The starting design was a 123-residue nanobody that sat against a GntR family transcriptional regulator from Actinomycetes, its CDR3 running alongside the target's N-terminal strand. All structures and binding effects described here were computed, not measured.

Target sequence: MQIVVDHDATEPPYEQVRRQVAAQAADGTLGPGARIPTVRALADTLGLAVNTVAKAYRVLEAEGVVETLGRRGTFIRSRTLTPDASEAAGTAADAYVAQLRRLGLARSEAIRLIEDRWP

Starting nanobody, the first baseline: QVQLVESGGGLVQPGGSLRLSCAASGFSFSKSQMTWVRQAPGKGPEWIATIYLSGSATYDDSTKGRFTISRDNAKNTLYLQMTSLKPEDTALYYCAKFKGYVYNPNPELIAYRGPGTQVTVSS

Structure prediction before any mutation:
């Protein structure tokens, strides 16, 4: 992630941060699941107040660009699936889990098999 | 007018140490991020380290642990302490600043730089 803030610009600093994170998420520079810096770390680096960066992150989360996963931090959100595609993916996952459980395989093996077969 | 003048380069043996200085004038040094960049012959510019207003710093992985960026705001001077120098550290070293404030900087974002000081690491 790369952010440039010009404190002399007419654009508010929080919008400069928000806009650049959103653009990098949209063009794939920040892929889904990428972790972005803490509010405090980014504020220190950019010479911004913590509340200014926090505002940018809240707007990004409200726009569906990022999600906060508690103590794990803030991450670029995966693209939202349509309701039909989400249901189809869930059904396929349920079938996969059910079959592996019938075979007596553990959760870690289920994950490893997906990793081994994903192109 | 922004002026940056590096000094302290020279010839040093592998494993040696050097301290580079950058004298700054024409801007508010204490309110600026300051950066060291190097350029080896036949290569593009390489970011080394940035020091922030708080005094915290970030480093490129290749020099982390060997190089230390620091600043003296009273003297308007930026420093790079280099230790455990290797032949691959041979380059023109220059201090730089961005127009604004940058997270995860790279050399393309440099707005101002000095002429540089040559560091040569050789047996």
């Amino acid at each position: 992630m790369q952010i440039v803030v010009d404190h002399d610009a007419t654009e508010p600093p929080y919008e400069q941060v928000r806009r650049q994170v959103a653009a990098q998420a949209a063009d794939g520079t920040l892929g889904p699941g990428a972790r972005i810096p803490t509010v405090r770390a980014l504020a220190d680096t950019l010479g911004l107040a913590v509340n200014t960066v926090a505002k940018a992150y809240r707007v990004l989360e409200a726009e569906g660009v990022v999600e906060t996963l508690g103590r794990r931090g803030t991450f670029i959100r995966s693209r939202t699936l349509t309701p039909d595609a989400s249901e189809a993916a869930g059904t396929a996952a349920d079938a996969y889990v059910a079959q592996l459980r019938r075979l007596g395989l553990a959760r870690s093996e289920a994950i490893r098999l997906i990793e081994d077969r994903w192109p | 007018q922004v002026q940056l003048v590096e000094s302290g380069g020279g010839l040093v043996q592998p494993g040696g140490s050097l301290r580079l200085s950058c004298a700054a004038s024409g801007f508010s040094f204490s309110k600026s991020q300051m950066t060291w960049v190097r350029q080896a012959p036949g290569k593009g510019p390489e970011w080394i380290a940035t020091i922030y207003l708080s005094g915290s710093a970030t480093y490129d992985d290749s020099t982390k642990g060997r190089f230390t960026i620091s600043r003296d705001n009273a003297k308007n001077t930026l420093y790079l302490q280099m230790t455990s120098l290797k032949p691959e550290d041979t380059a023109l070293y220059y201090c730089a600043k961005f127009k604004g404030y940058v997270y995860n900087p790279n050399p393309e974002l440099i707005a101002y730089r000095g002429p540089g000081t040559q560091v040569t690491v050789s047996s």

Numbering is sequential along each chain, not an antibody scheme. In CDR3, Y101 and Y103 made backbone hydrogen bonds with target V5 and I3, V102 lay against target V4, and N104 bonded to target M1 and Q2. Along a neighboring helix, CDR1's Q33 and CDR2's Y52 met target T45, while CDR2's S54 and S56 hydrogen-bonded to target D44.

## Design 1: L109->F

Binder L109, in CDR3, rested against target Q2 and V4. The L109->F variant was predicted to perform far worse than the baseline. It could not be placed reliably on the target, perhaps because the rigid ring needed more room than leucine.

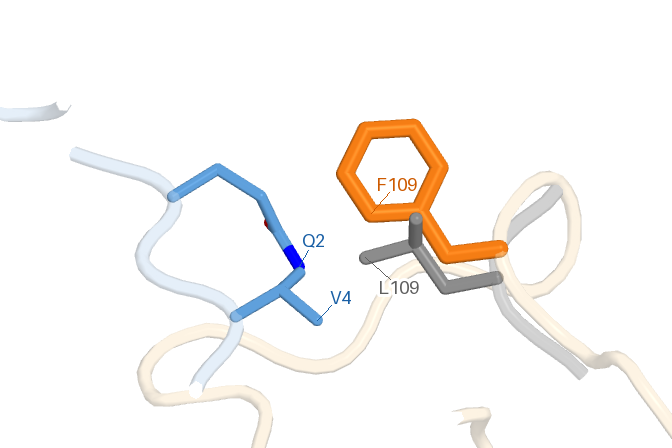
L109->F beside target Q2 and V4, with the old side chain gray, the new one orange and target residues blue. The close-ups each come from a single predicted structure, whose polar contacts are dashed; the description keeps to bonds found in a majority of the models.

## Design 2: N106->T

Binder N106, in CDR3, only grazed target Q2. What N106->T did to predicted binding was improve it greatly, and this design became the baseline. Threonine hydrogen-bonded to target Q2, its branched side chain probably holding a polar group in a better position.

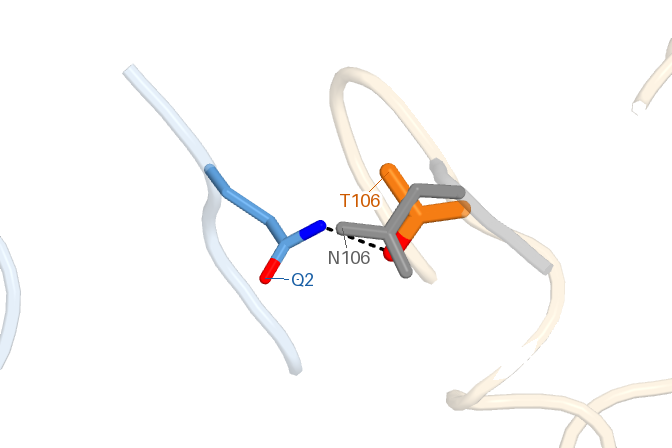
N106->T beside target Q2.

## Design 3: Y103->R

In this baseline, binder Y103 nestled against target M1, P37, L42 and T45. When Y103->R was introduced, modelled binding weakened sharply. No dependable arrangement emerged; a positive charge likely suited this mostly nonpolar patch poorly.

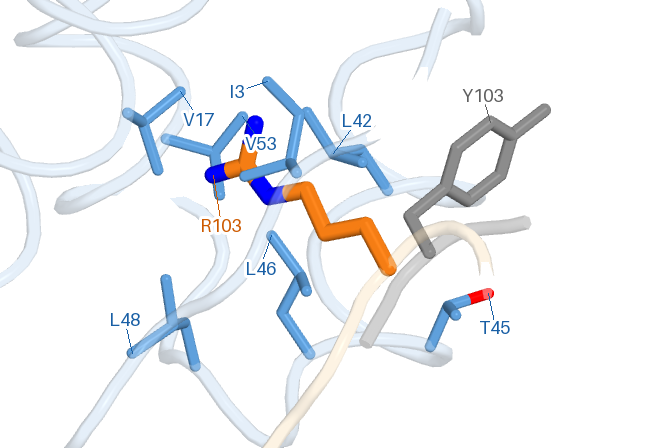
Y103->R overlaid on the baseline pose, near target I3, L42, T45 and L46.

## Design 4: Y103->V

Next, a small nonpolar side chain replaced the same ring. Following Y103->V, the complex was predicted to be much less stable than the baseline. Its geometry was uncertain, but valine was plausibly too short to span the patch.

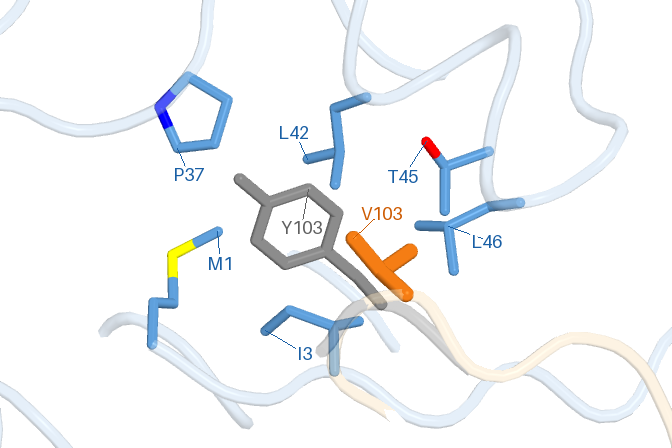
Y103->V overlaid on the baseline pose, near target M1, P37, L42 and T45.

## Design 5: Y103->G

Glycine removed the side chain facing that patch altogether. When it came to Y103->G, computed binding got far worse, with no trustworthy placement. Besides losing the packing, glycine may have loosened the backbone that paired with target I3.

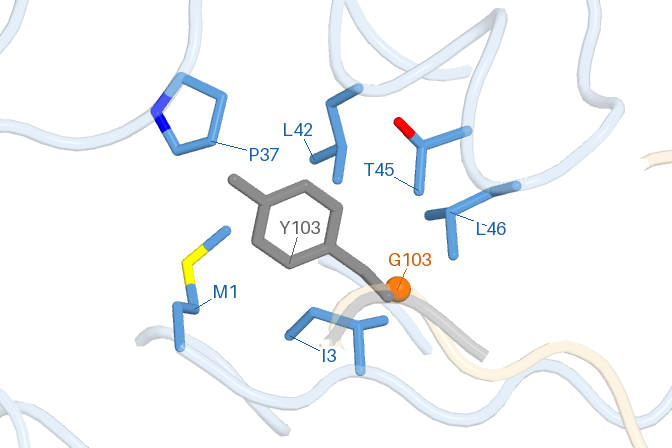
Y103->G with target M1, I3, P37, L42, T45 and L46.

## Design 6: L53->I

Binder L53, in CDR2, brushed target G47. L53->I was predicted to be about neutral for binding, so the baseline stayed. Isoleucine settled against target G47, but exchanging similar nonpolar side chains there apparently mattered little.

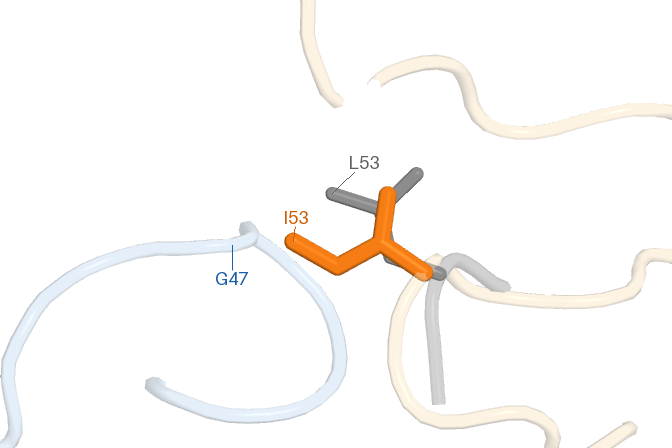
L53->I beside target G47.

## Design 7: N104->T

Binder N104 hydrogen-bonded to the backbone of target M1 and, through its own backbone, to target Q2. The N104->T variant fared far worse than the baseline in the predictions. Its contacts were unresolved, though the shorter threonine may have been unable to reproduce the amide's bond.

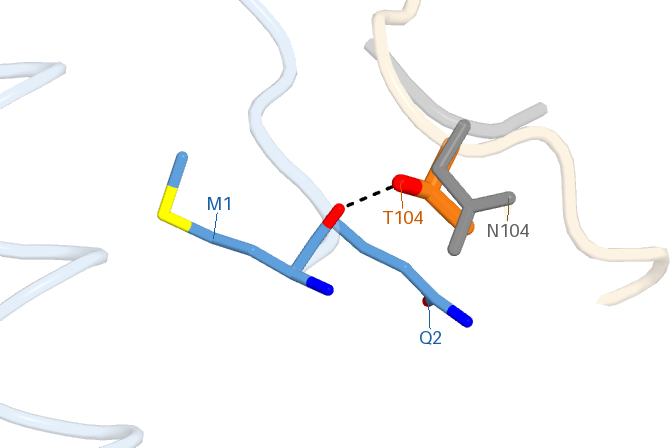
N104->T beside target M1 and Q2.

## Design 8: Y103->F

Y103->F kept the binder ring that met target M1, P37, L42 and T45, removing only its hydroxyl. Its effect was to reduce predicted binding severely, leaving the placement uncertain. This suggested that the hydroxyl mattered as well as the ring, although the baseline's contacts did not show why.

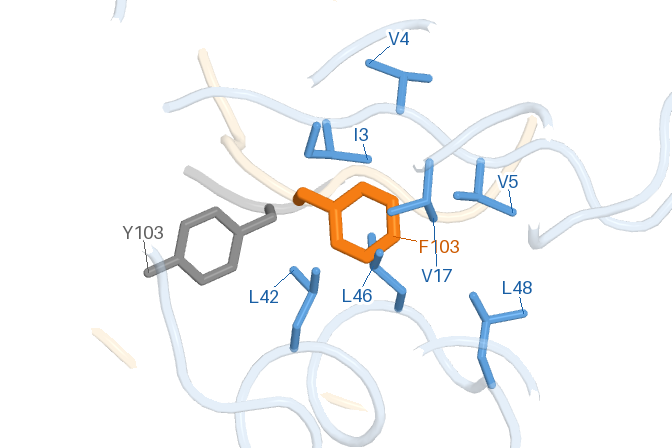
Y103->F overlaid on the baseline pose, near target I3, V5, L42 and L46.

## Design 9: P105->L

Binder P105, in CDR3, made only glancing contact with target Q2. Once P105->L was introduced, predicted binding became much weaker, and no reliable complex emerged. Proline restricts the backbone, so it may have shaped the loop for its hydrogen-bonding neighbors.

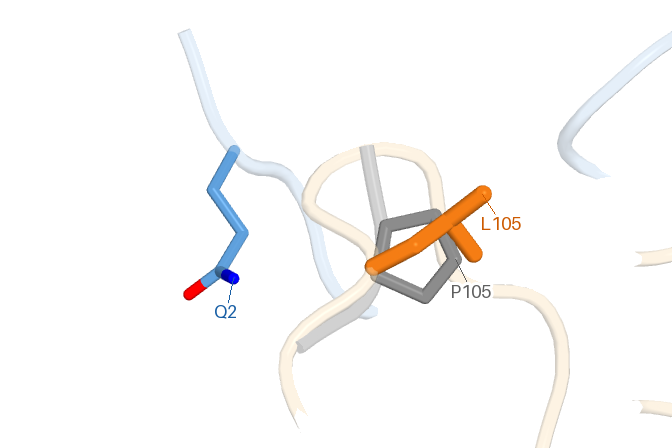
P105->L overlaid on the baseline pose, near target Q2.

## Design 10: L109->D

In the current baseline, binder L109 leaned on target Q2. After L109->D, the modelled complex was far less stable and its arrangement unclear. Aspartate is short, charged and costly to shield from water, which probably made it a poor substitute.

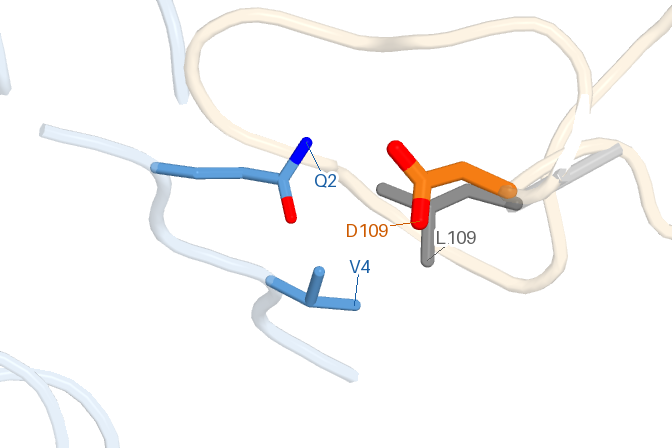
L109->D overlaid on the baseline pose, near target Q2 and V4.

## Design 11: L109->Q

An uncharged amide then replaced the same leucine beside target Q2. With L109->Q, expected binding got much worse, again without a credible placement. Together with phenylalanine and aspartate, this suggested that both leucine's shape and its nonpolar character counted.

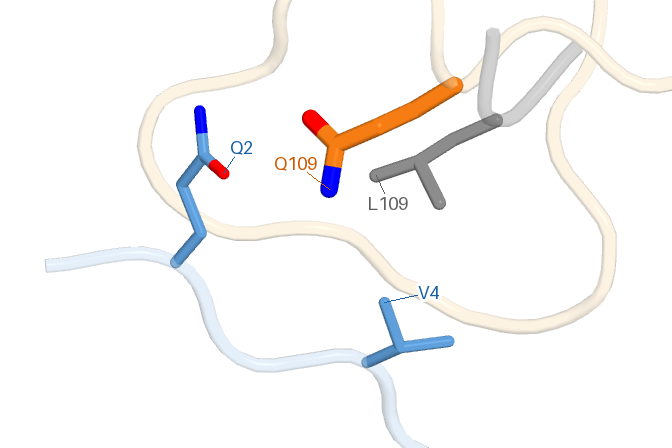
L109->Q beside target Q2 and V4.

## Design 12: Y101->F

Binder Y101 paired with the backbone of target V5 and lay against target H7 and L46. Y101->F was favorable for predicted binding and joined the baseline. Phenylalanine kept those contacts and added target G47, perhaps because the ring fitted more closely without its hydroxyl.

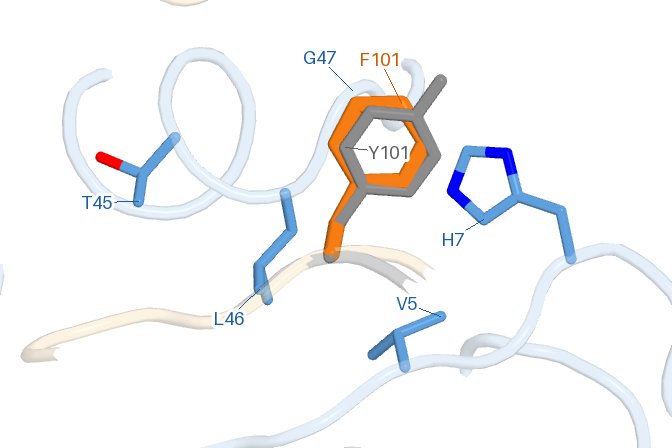
Y101->F with target V5, H7, T45, L46 and G47.

## Design 13: G100->V

Binder G100, in CDR3, lightly touched target V5 and D6. Against the target, the G100->V variant was computed to perform worse than the baseline. Valine made contact with target V4 and D6, but may have strained a backbone shape that glycine adopted easily.

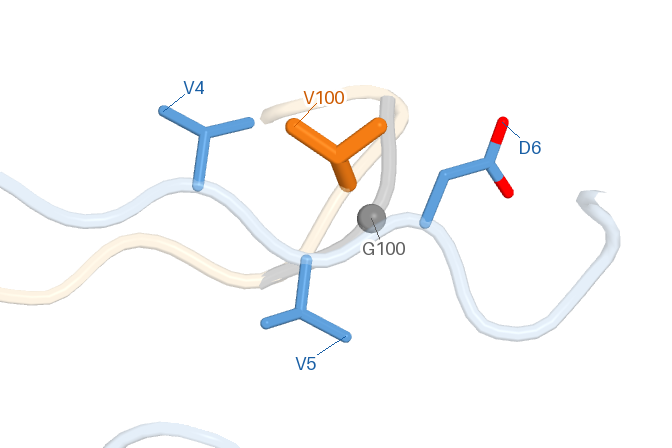
G100->V beside target V4, V5 and D6.

## Design 14: Q33->Y

Binder Q33, in CDR1, hydrogen-bonded to the backbone of target T45. What Q33->Y did was cut predicted binding steeply. The variant's position was uncertain; a bulky ring probably could not stand in for the flexible amide near the end of the target helix.

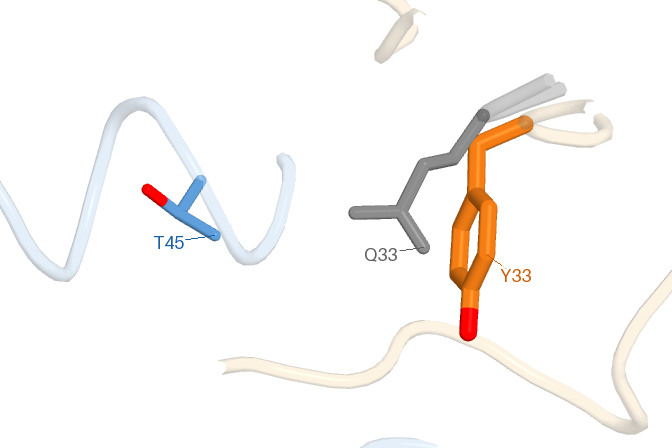
Q33->Y beside target T45.

## Design 15: I110->P

Binder I110, in CDR3, had no consistent contact with the target. With I110->P introduced, modelled binding weakened greatly. Proline made no lasting contact either, yet binder Q33 and T106 lost their hydrogen bonds to target T45 and Q2. Its constrained backbone likely reshaped the loop and disturbed the wider interface.

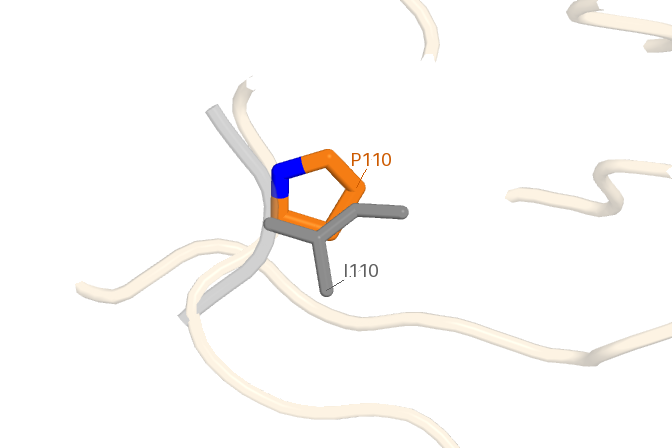
I110->P, with no target residue near enough to be drawn.

## Design 16: Y52->N

Binder Y52, in CDR2, rested on target T45. Following Y52->N, the complex was predicted to be more stable, and the mutation was kept. Asparagine also rested on target T45, so the contacts did not explain the gain; a smaller polar residue may simply have fitted more easily.

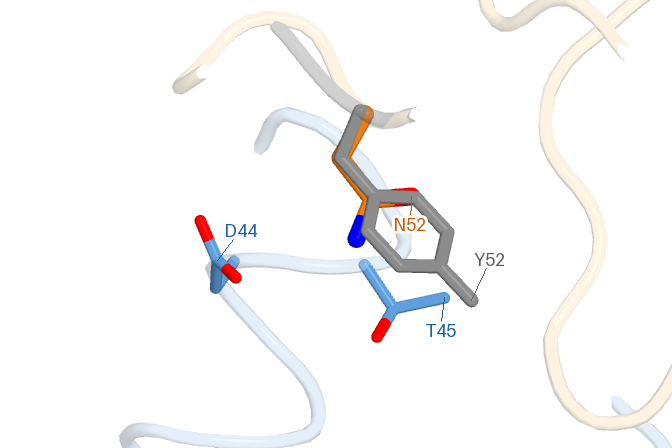
Y52->N beside target D44 and T45.

## The best design and its lessons

The best design carried N106->T, Y101->F and Y52->N. It was predicted to bind far better than the start, with a confidently modelled interface.

Final sequence: QVQLVESGGGLVQPGGSLRLSCAASGFSFSKSQMTWVRQAPGKGPEWIATINLSGSATYDDSTKGRFTISRDNAKNTLYLQMTSLKPEDTALYYCAKFKGFVYNPTPELIAYRGPGTQVTVSS

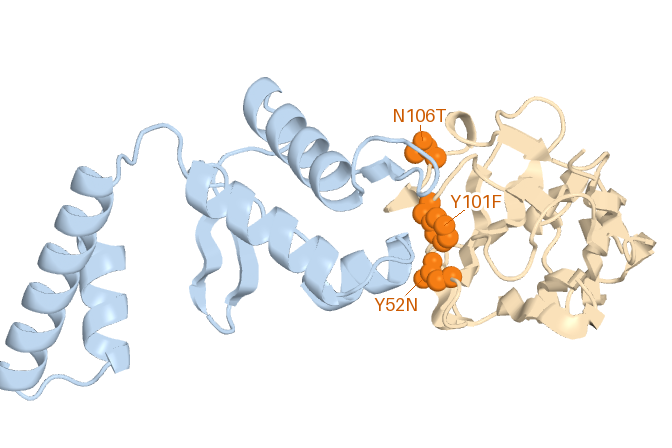
The whole final complex, with the target pale blue, the binder pale orange and side chains that differ from the start as orange spheres.

The predictions favored a CDR3 that paired its backbone with the target's N-terminal strand and presented aromatic rings at binder positions 101 and 103. These had different needs: phenylalanine did better at 101, whereas every replacement tried for Y103, even phenylalanine, did far worse. Around target M1, Q2 and V4, the favored binder residues were asparagine at 104 and threonine at 106 for hydrogen bonding, and leucine at 109 for packing.

Along the target helix, the predictions preferred binder glutamine at 33 and asparagine at 52 over tyrosine at either. Binder S54 and S56 bonded to target D44, and binder V102 covered target V4, though these were never varied.

The predictions argued against charge at binder 103 or 109, an aromatic or polar replacement for L109, and mutations likely to reshape CDR3. They favored keeping binder G100, P105 and I110, which scarcely met the target but probably positioned the residues that did.